Client: My target is PhaE, a poly(3-hydroxyalkanoate) polymerase subunit from Rhodospirillales: MADLTLDVWQFVRLMVSMEDTLKSHGGGRGSAVKALYDKWEDLWVDLDAQLVDLGKHDMDAFADLMMEQEVVLEEVTKADRRVVAEQLEKVLRQIKARLLKLDDPQEVEDLSFERDELTLTIKSLKRD

The starting design is a 64-residue minibinder: SYVERLVKHLDDLKRFQEELEAKLAELEAAGDPRAARTKAKIRLIRSVRRFLIEHGGEIFVGRN

Backbone model:
Amino acid sequence: MADLTLDVWQFVRLMVSMEDTLKSHGGGRGSAVKALYDKWEDLWVDLDAQLVDLGKHDMDAFADLMMEQEVVLEEVTKADRRVVAEQLEKVLRQIKARLLKLDDPQEVEDLSFERDELTLTIKSLKRD
Amino acid sequence: SYVERLVKHLDDLKRFQEELEAKLAELEAAGDPRAARTKAKIRLIRSVRRFLIEHGGEIFVGRN
């Protein structure tokens, strides 16, 4: 059991992916995704409120927080890391699917960067 | 309404992106190494805008 550190943007993508999974068929009651979502829900709600406030009053601070602040998730088991990796793999698949359909060079560059960063994060999660 | 809040937030993000692009042009013209951070910030803002447009949702507007 150890801490898992994500940047704010990665944490946002993770929590939204878990929400989407829970809304879909078979992702609800008793699931490992539900257990992790419930474990981190208060943190997610507090962070979202902070981001809402910064977006209204100080967009530069909003961007700085999104880029630089670390989200430290405590007491993360190997099984929890597997669930997180699975959720982020869903995000990665969506990015790859989008890349196949894009023709705007700027959008391709941006999504390619995100694909590469997420690939490294997933690889790290799967390492002991 | 949710839609109005989302549209305003997207518009605010777009304006901020434009400000950063102008700052980037100045930094690049000066050969300032701070250009790299500004580029990264612009990329983040574009990614946030894309995500909000594609997923909608109520993130960053406070509804759950």

How does it sit?

Consultant: Its second helix lies against target W9, M66 and M67, with salt bridges on either side. Its first helix meets target M59, and loop residues I59 and F60 reach a patch including target V12, W44 and L51. Every structure and binding effect here comes from computation, not experiment. Each round modifies the best design so far, the template.

Client: Round one changes L to A at position 13 and V to A at position 61. L13 rests on target M59, and V61 grazes target V52. Does binding strengthen?

Consultant: No, predicted binding weakens greatly. No reliable bound arrangement emerges, so there are no contacts to interpret. Lost leucine packing may matter, but neither substitution is isolated.

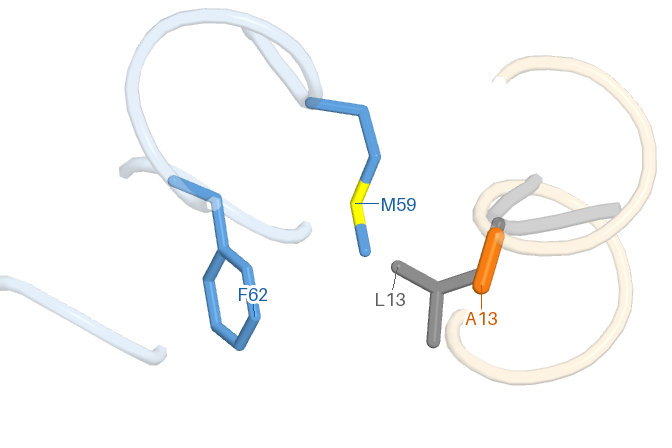
L to A at position 13, with the old side chain gray, the new one orange, and target M59 and F62 blue. Each close-up shows one of several predicted models, with close polar atoms joined by dashes; the description keeps to bonds found in a majority of the models.

Client: Round two is S to F at position 47, where serine skims target W9 and E114. Gain, loss or wash?

Consultant: A predicted loss. The ring meets target W9, R13, M66 and E114, but binder V48 and F51 lose W9. It probably displaces useful packing.

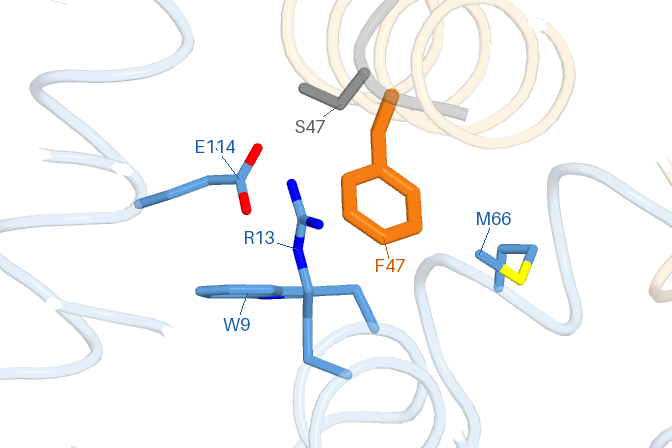
S to F at position 47, with target W9, R13, M66 and E114.

Client: Round three pairs R to S at position 34 with L to F at position 44. R34 has no lasting contact, while L44 sits on target W9, A63, M66 and M67. Which way does affinity move?

Consultant: Neither way; predicted affinity is about unchanged, and the template stays. S34 remains unengaged, and F44 keeps those partners except A63, suggesting phenylalanine can do much of leucine's job.

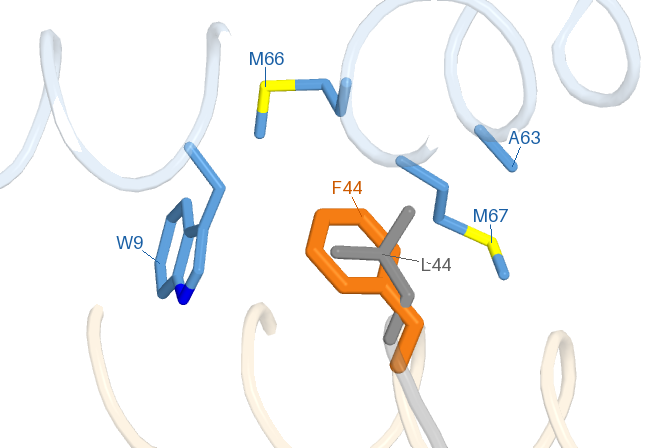
L to F at position 44, with target W9, A63, M66 and M67.

Client: Round four makes R to N at position 43 and R to E at position 50. R43 touches target F113; R50 touches target L111, near the similarly charged R98. Does the hold loosen?

Consultant: Yes, the modelled hold is much reduced. N43 meets target D110 instead, and E50 lies near target E107. Removing two positive charges and adding a negative one probably suits this acidic patch poorly.

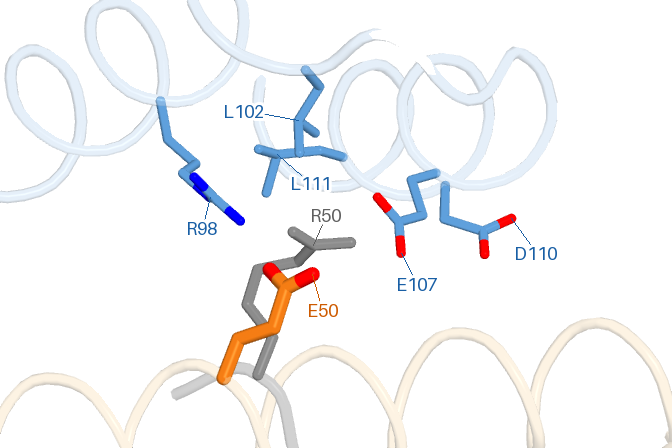
R to E at position 50, with target R98, E107 and L111.

Client: Round five replaces the same arginines: R to L at position 43 and R to Y at position 50. Should I worry?

Consultant: Yes, binding is predicted to worsen sharply. L43 touches target D110, Y50 hydrogen-bonds to target E107, and binder I59 loses target W44. Neutral replacements also fare badly, suggesting at least one arginine matters.

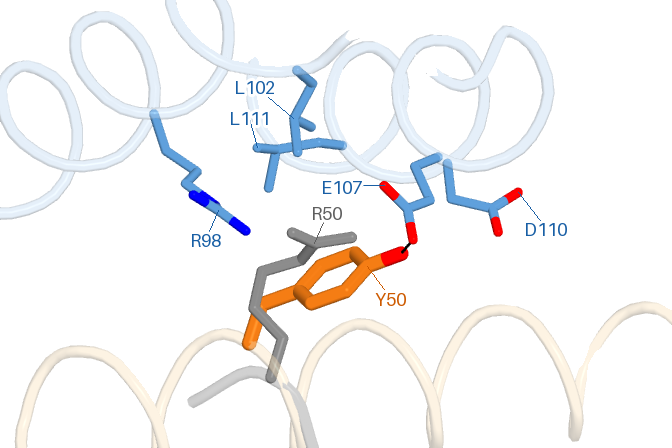
R to Y at position 50, with target R98, E107 and L111.

Client: Round six is V to Y at position 48, where valine leans on target W9. Is binding stronger than the template's?

Consultant: No, computed binding weakens. Tyrosine keeps target W9 and adds F62 and M66, so the contacts don't explain it. Burying a hydroxyl may be costly.

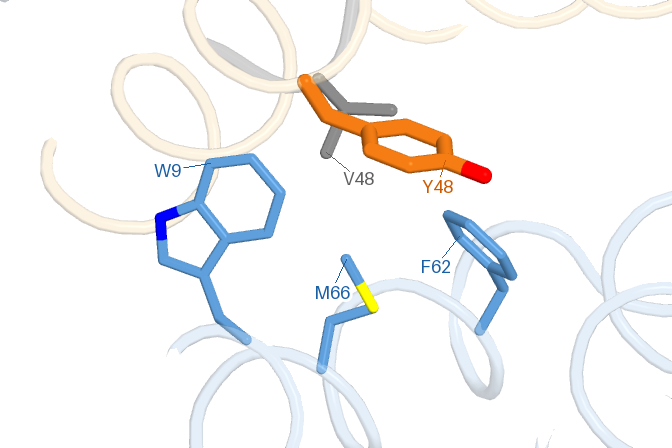
V to Y at position 48, with target W9, F62 and M66.

Client: Round seven combines V to A at position 48, again by target W9, with F to Y at position 60. F60 nestles among target W9, V12, L51 and F62, and its backbone hydrogen-bonds to target D48. Gain, loss or wash?

Consultant: A large predicted loss. A48 only grazes target W9, and Y60 merely skims target D48 and V52. The added hydroxyl may keep the ring out of its nonpolar pocket, though the shortened valine could contribute.

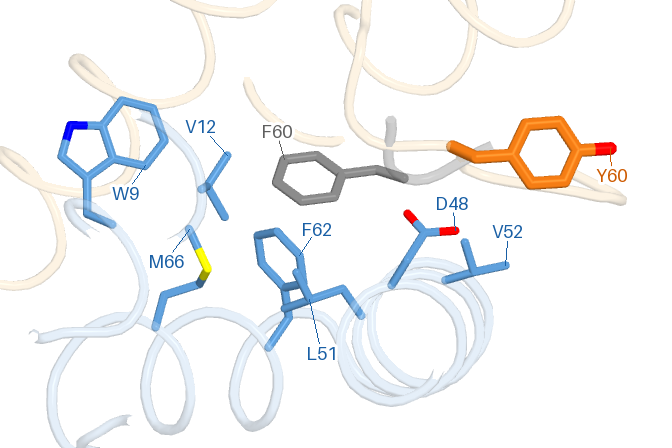
F to Y at position 60, with target W9, V12, D48, L51 and F62.

Client: Round eight is H to F at position 9, where histidine brushes target G55 and M59. Where does affinity go?

Consultant: Upward in the prediction, so this becomes the template. F9 settles against target M59 and F62, and binder H55 gains a hydrogen bond to target D20. A nonpolar ring probably matches the methionine and aromatic surface better.

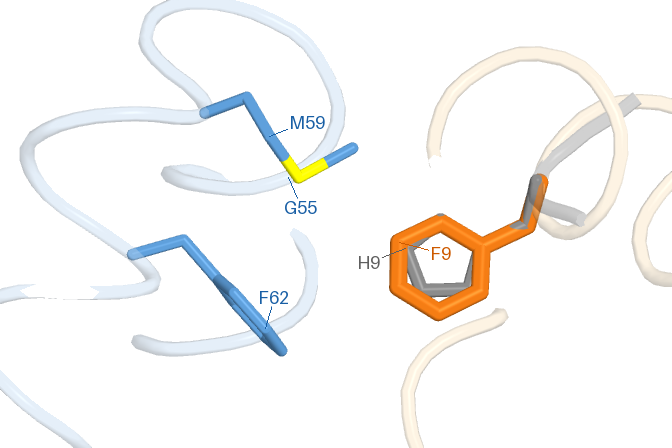
H to F at position 9, with target G55, M59 and F62.

Client: Round nine makes F to M at position 16, which contacts target M59 and D60, and R to A at position 50, beside target L111 and R98. Is the hold reduced?

Consultant: Yes, the predicted hold weakens. M16 keeps both partners, A50 has no stable contact, and binder S47 loses a hydrogen bond to target E114. Losing arginine's reach is a plausible but unisolated cause.

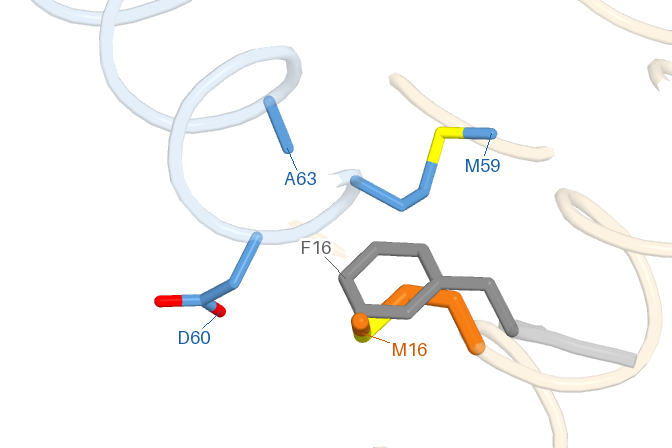
F to M at position 16, with target M59, D60 and A63.

Client: Round ten repeats F to M at position 16, alongside E to M at position 54, where glutamate forms a salt bridge with target R98. Is that cause for concern?

Consultant: Yes, binding is expected to worsen. M16 again keeps its partners, while M54 touches target R98 without pairing charges, and binder H55 loses target V16 and D20. The missing bridge may matter, but so may M16, present in both rounds.

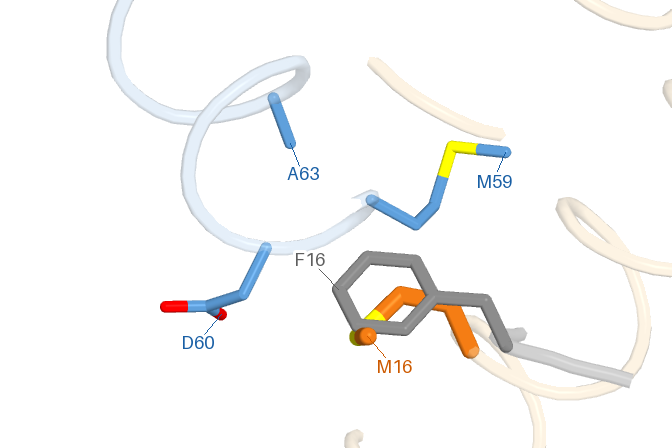
F to M at position 16, with target M59, D60 and A63.

Client: Round eleven brings L to W at position 13, on target M59, and R to N at position 37, which bridges to target D64 and E68. Does stronger binding result?

Consultant: No, predicted binding is far weaker. W13 reaches target M59 and F62, but binder F9 loses F62 and binder F60 loses its backbone bond. N37 only brushes target M67. Crowding and lost salt bridges could both contribute.

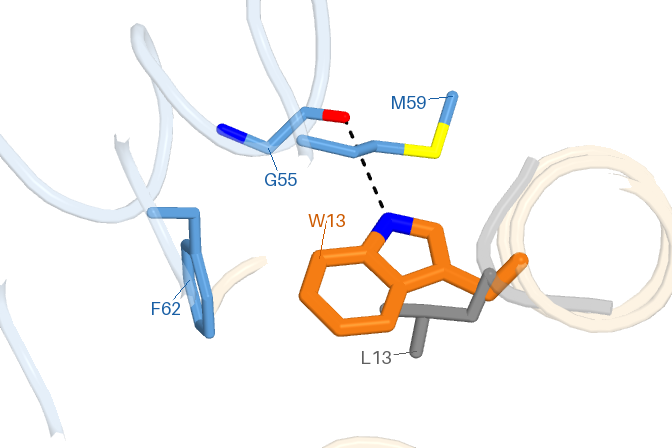
L to W at position 13, with target G55, M59 and F62.

Client: Round twelve joins E to A at position 54, target R98's partner, with F to Y at position 60, whose pocket now includes target M66. Gain, loss or wash?

Consultant: A computed loss. A54 has no lasting partner, and Y60 trades the pocket for target V52. The hydroxyl again seems unwelcome, although the salt bridge disappears too.

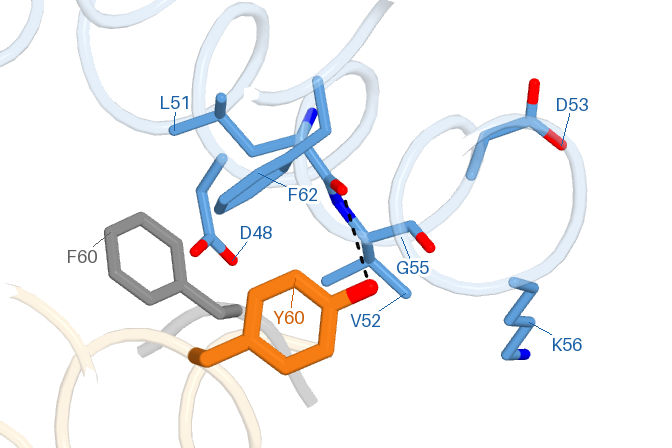
F to Y at position 60, with target D48, L51, V52 and F62.

Client: Round thirteen makes S to L at position 47 and E to R at position 58. S47 hydrogen-bonds to target E114, and E58 grazes target D48. Which direction does affinity take?

Consultant: Upward; predicted affinity rises, and both substitutions join the template. L47 lies against target D110 and E114, while R58 forms salt bridges with target E19 and D20 despite nearby K23. Charge pairing may help, and leucine may fit where phenylalanine disturbed its neighbours, but the credit can't be divided.

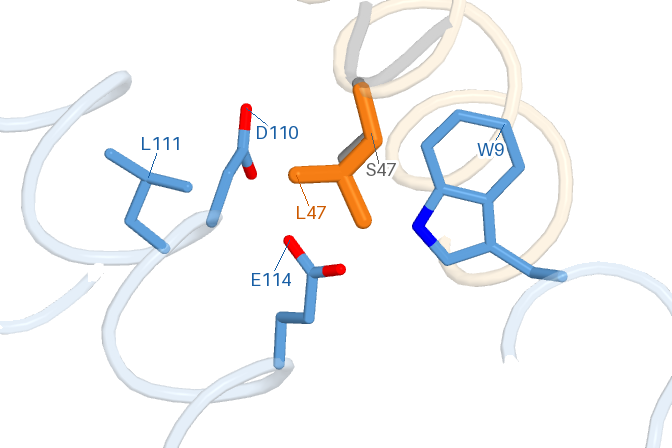
S to L at position 47, with target W9, D110, L111 and E114.

Client: Round fourteen has D to G at position 12, which skims target G55 and M59, and L to W at position 44, on target W9, M66 and M67. Does the hold suffer?

Consultant: Yes, the modelled hold falls steeply. G12 grazes target M59, W44 swaps target M66 for F113, and binder F9 and F60 both lose packing. Tryptophan may be too bulky where phenylalanine was tolerated, and glycine may loosen the helix.

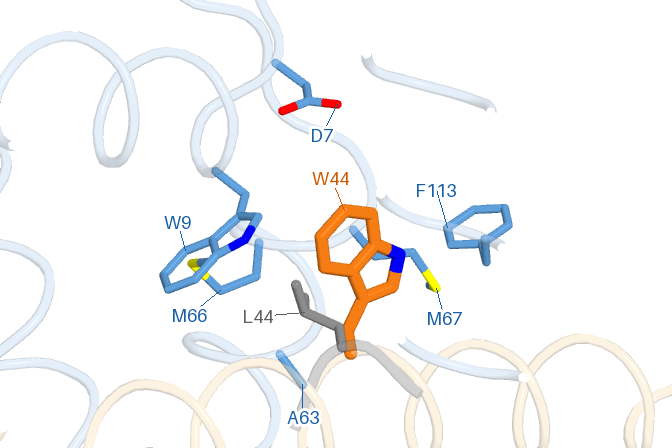
L to W at position 44, with target W9, M66, M67 and F113.

Client: Round fifteen is F to I at position 9 with L to F at position 13. F9 covers target G55, M59 and F62, and L13 shares M59. Should I be worried?

Consultant: Yes, binding is predicted to decline. I9 makes no stable contact, while F13 meets target M59 and F62. A ring at position 13 apparently doesn't replace one at position 9.

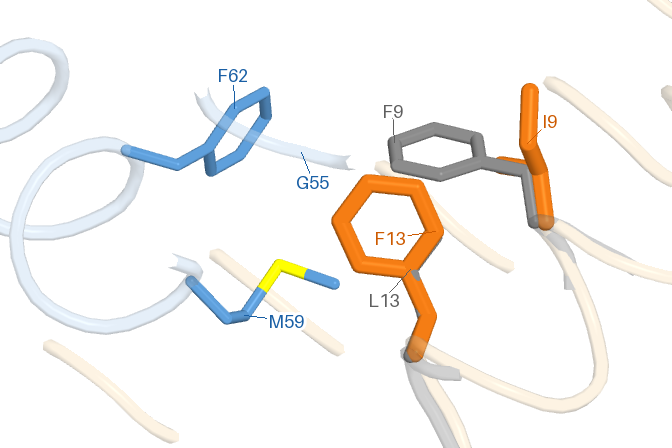
F to I at position 9 and L to F at position 13, with target G55, M59 and F62.

Client: Round sixteen is R to P at position 63, a loop residue brushing target E19, W44, V45 and D48. Does binding improve?

Consultant: No, predicted binding roughly matches the template, which stays. P63 has no lasting contact, suggesting those light touches contribute little.

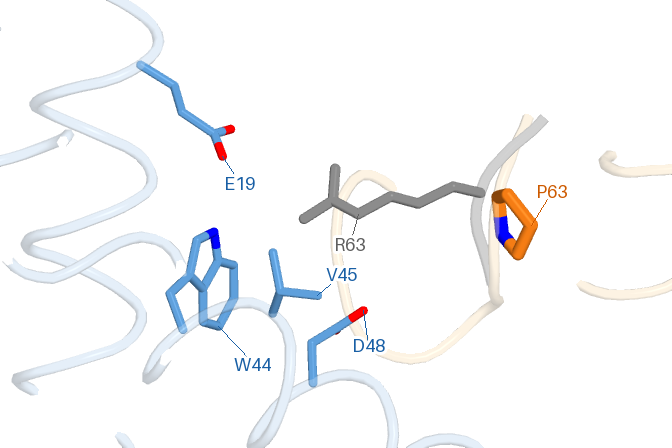
R to P at position 63, with target E19, W44, V45 and D48.

Client: Which design is best overall?

Consultant: The one from round thirteen, carrying F9, L47 and R58, is predicted to bind far better than the start: SYVERLVKFLDDLKRFQEELEAKLAELEAAGDPRAARTKAKIRLIRLVRRFLIEHGGRIFVGRN

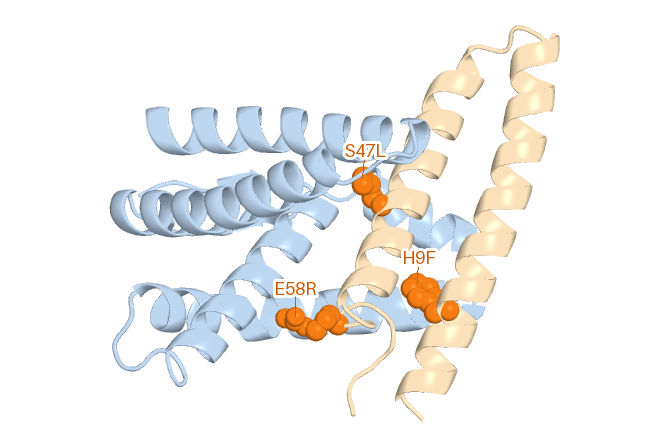
The whole final complex, with the target pale blue, the binder pale orange, and side chains differing from the start as orange spheres.

Client: What does this target want from a binder?

Consultant: The predictions favor a closely fitted nonpolar centre. Binder F9 and L13 cover the patch around target M59, binder L44, V48 and F51 surround target W9, and binder F60 fills the pocket by target V12 and L51. Only phenylalanine at position 9 shows a benefit in isolation.

Around that centre, they favor complementary charges: binder R37 and K41 by target D64, R46 and R50 by target D110 and E107, E54 by target R98, and R58 by target E19 and D20, the last arriving together with leucine at position 47.

They argue against phenylalanine at binder position 47 and tyrosine at 48. Less certainly, because the substitutions come in pairs, they disfavor tyrosine at 60, tryptophan at 44, and replacing L13, F16, R37, R43, R50 or E54. Avoid bulk that gains contacts by costing neighbouring residues theirs.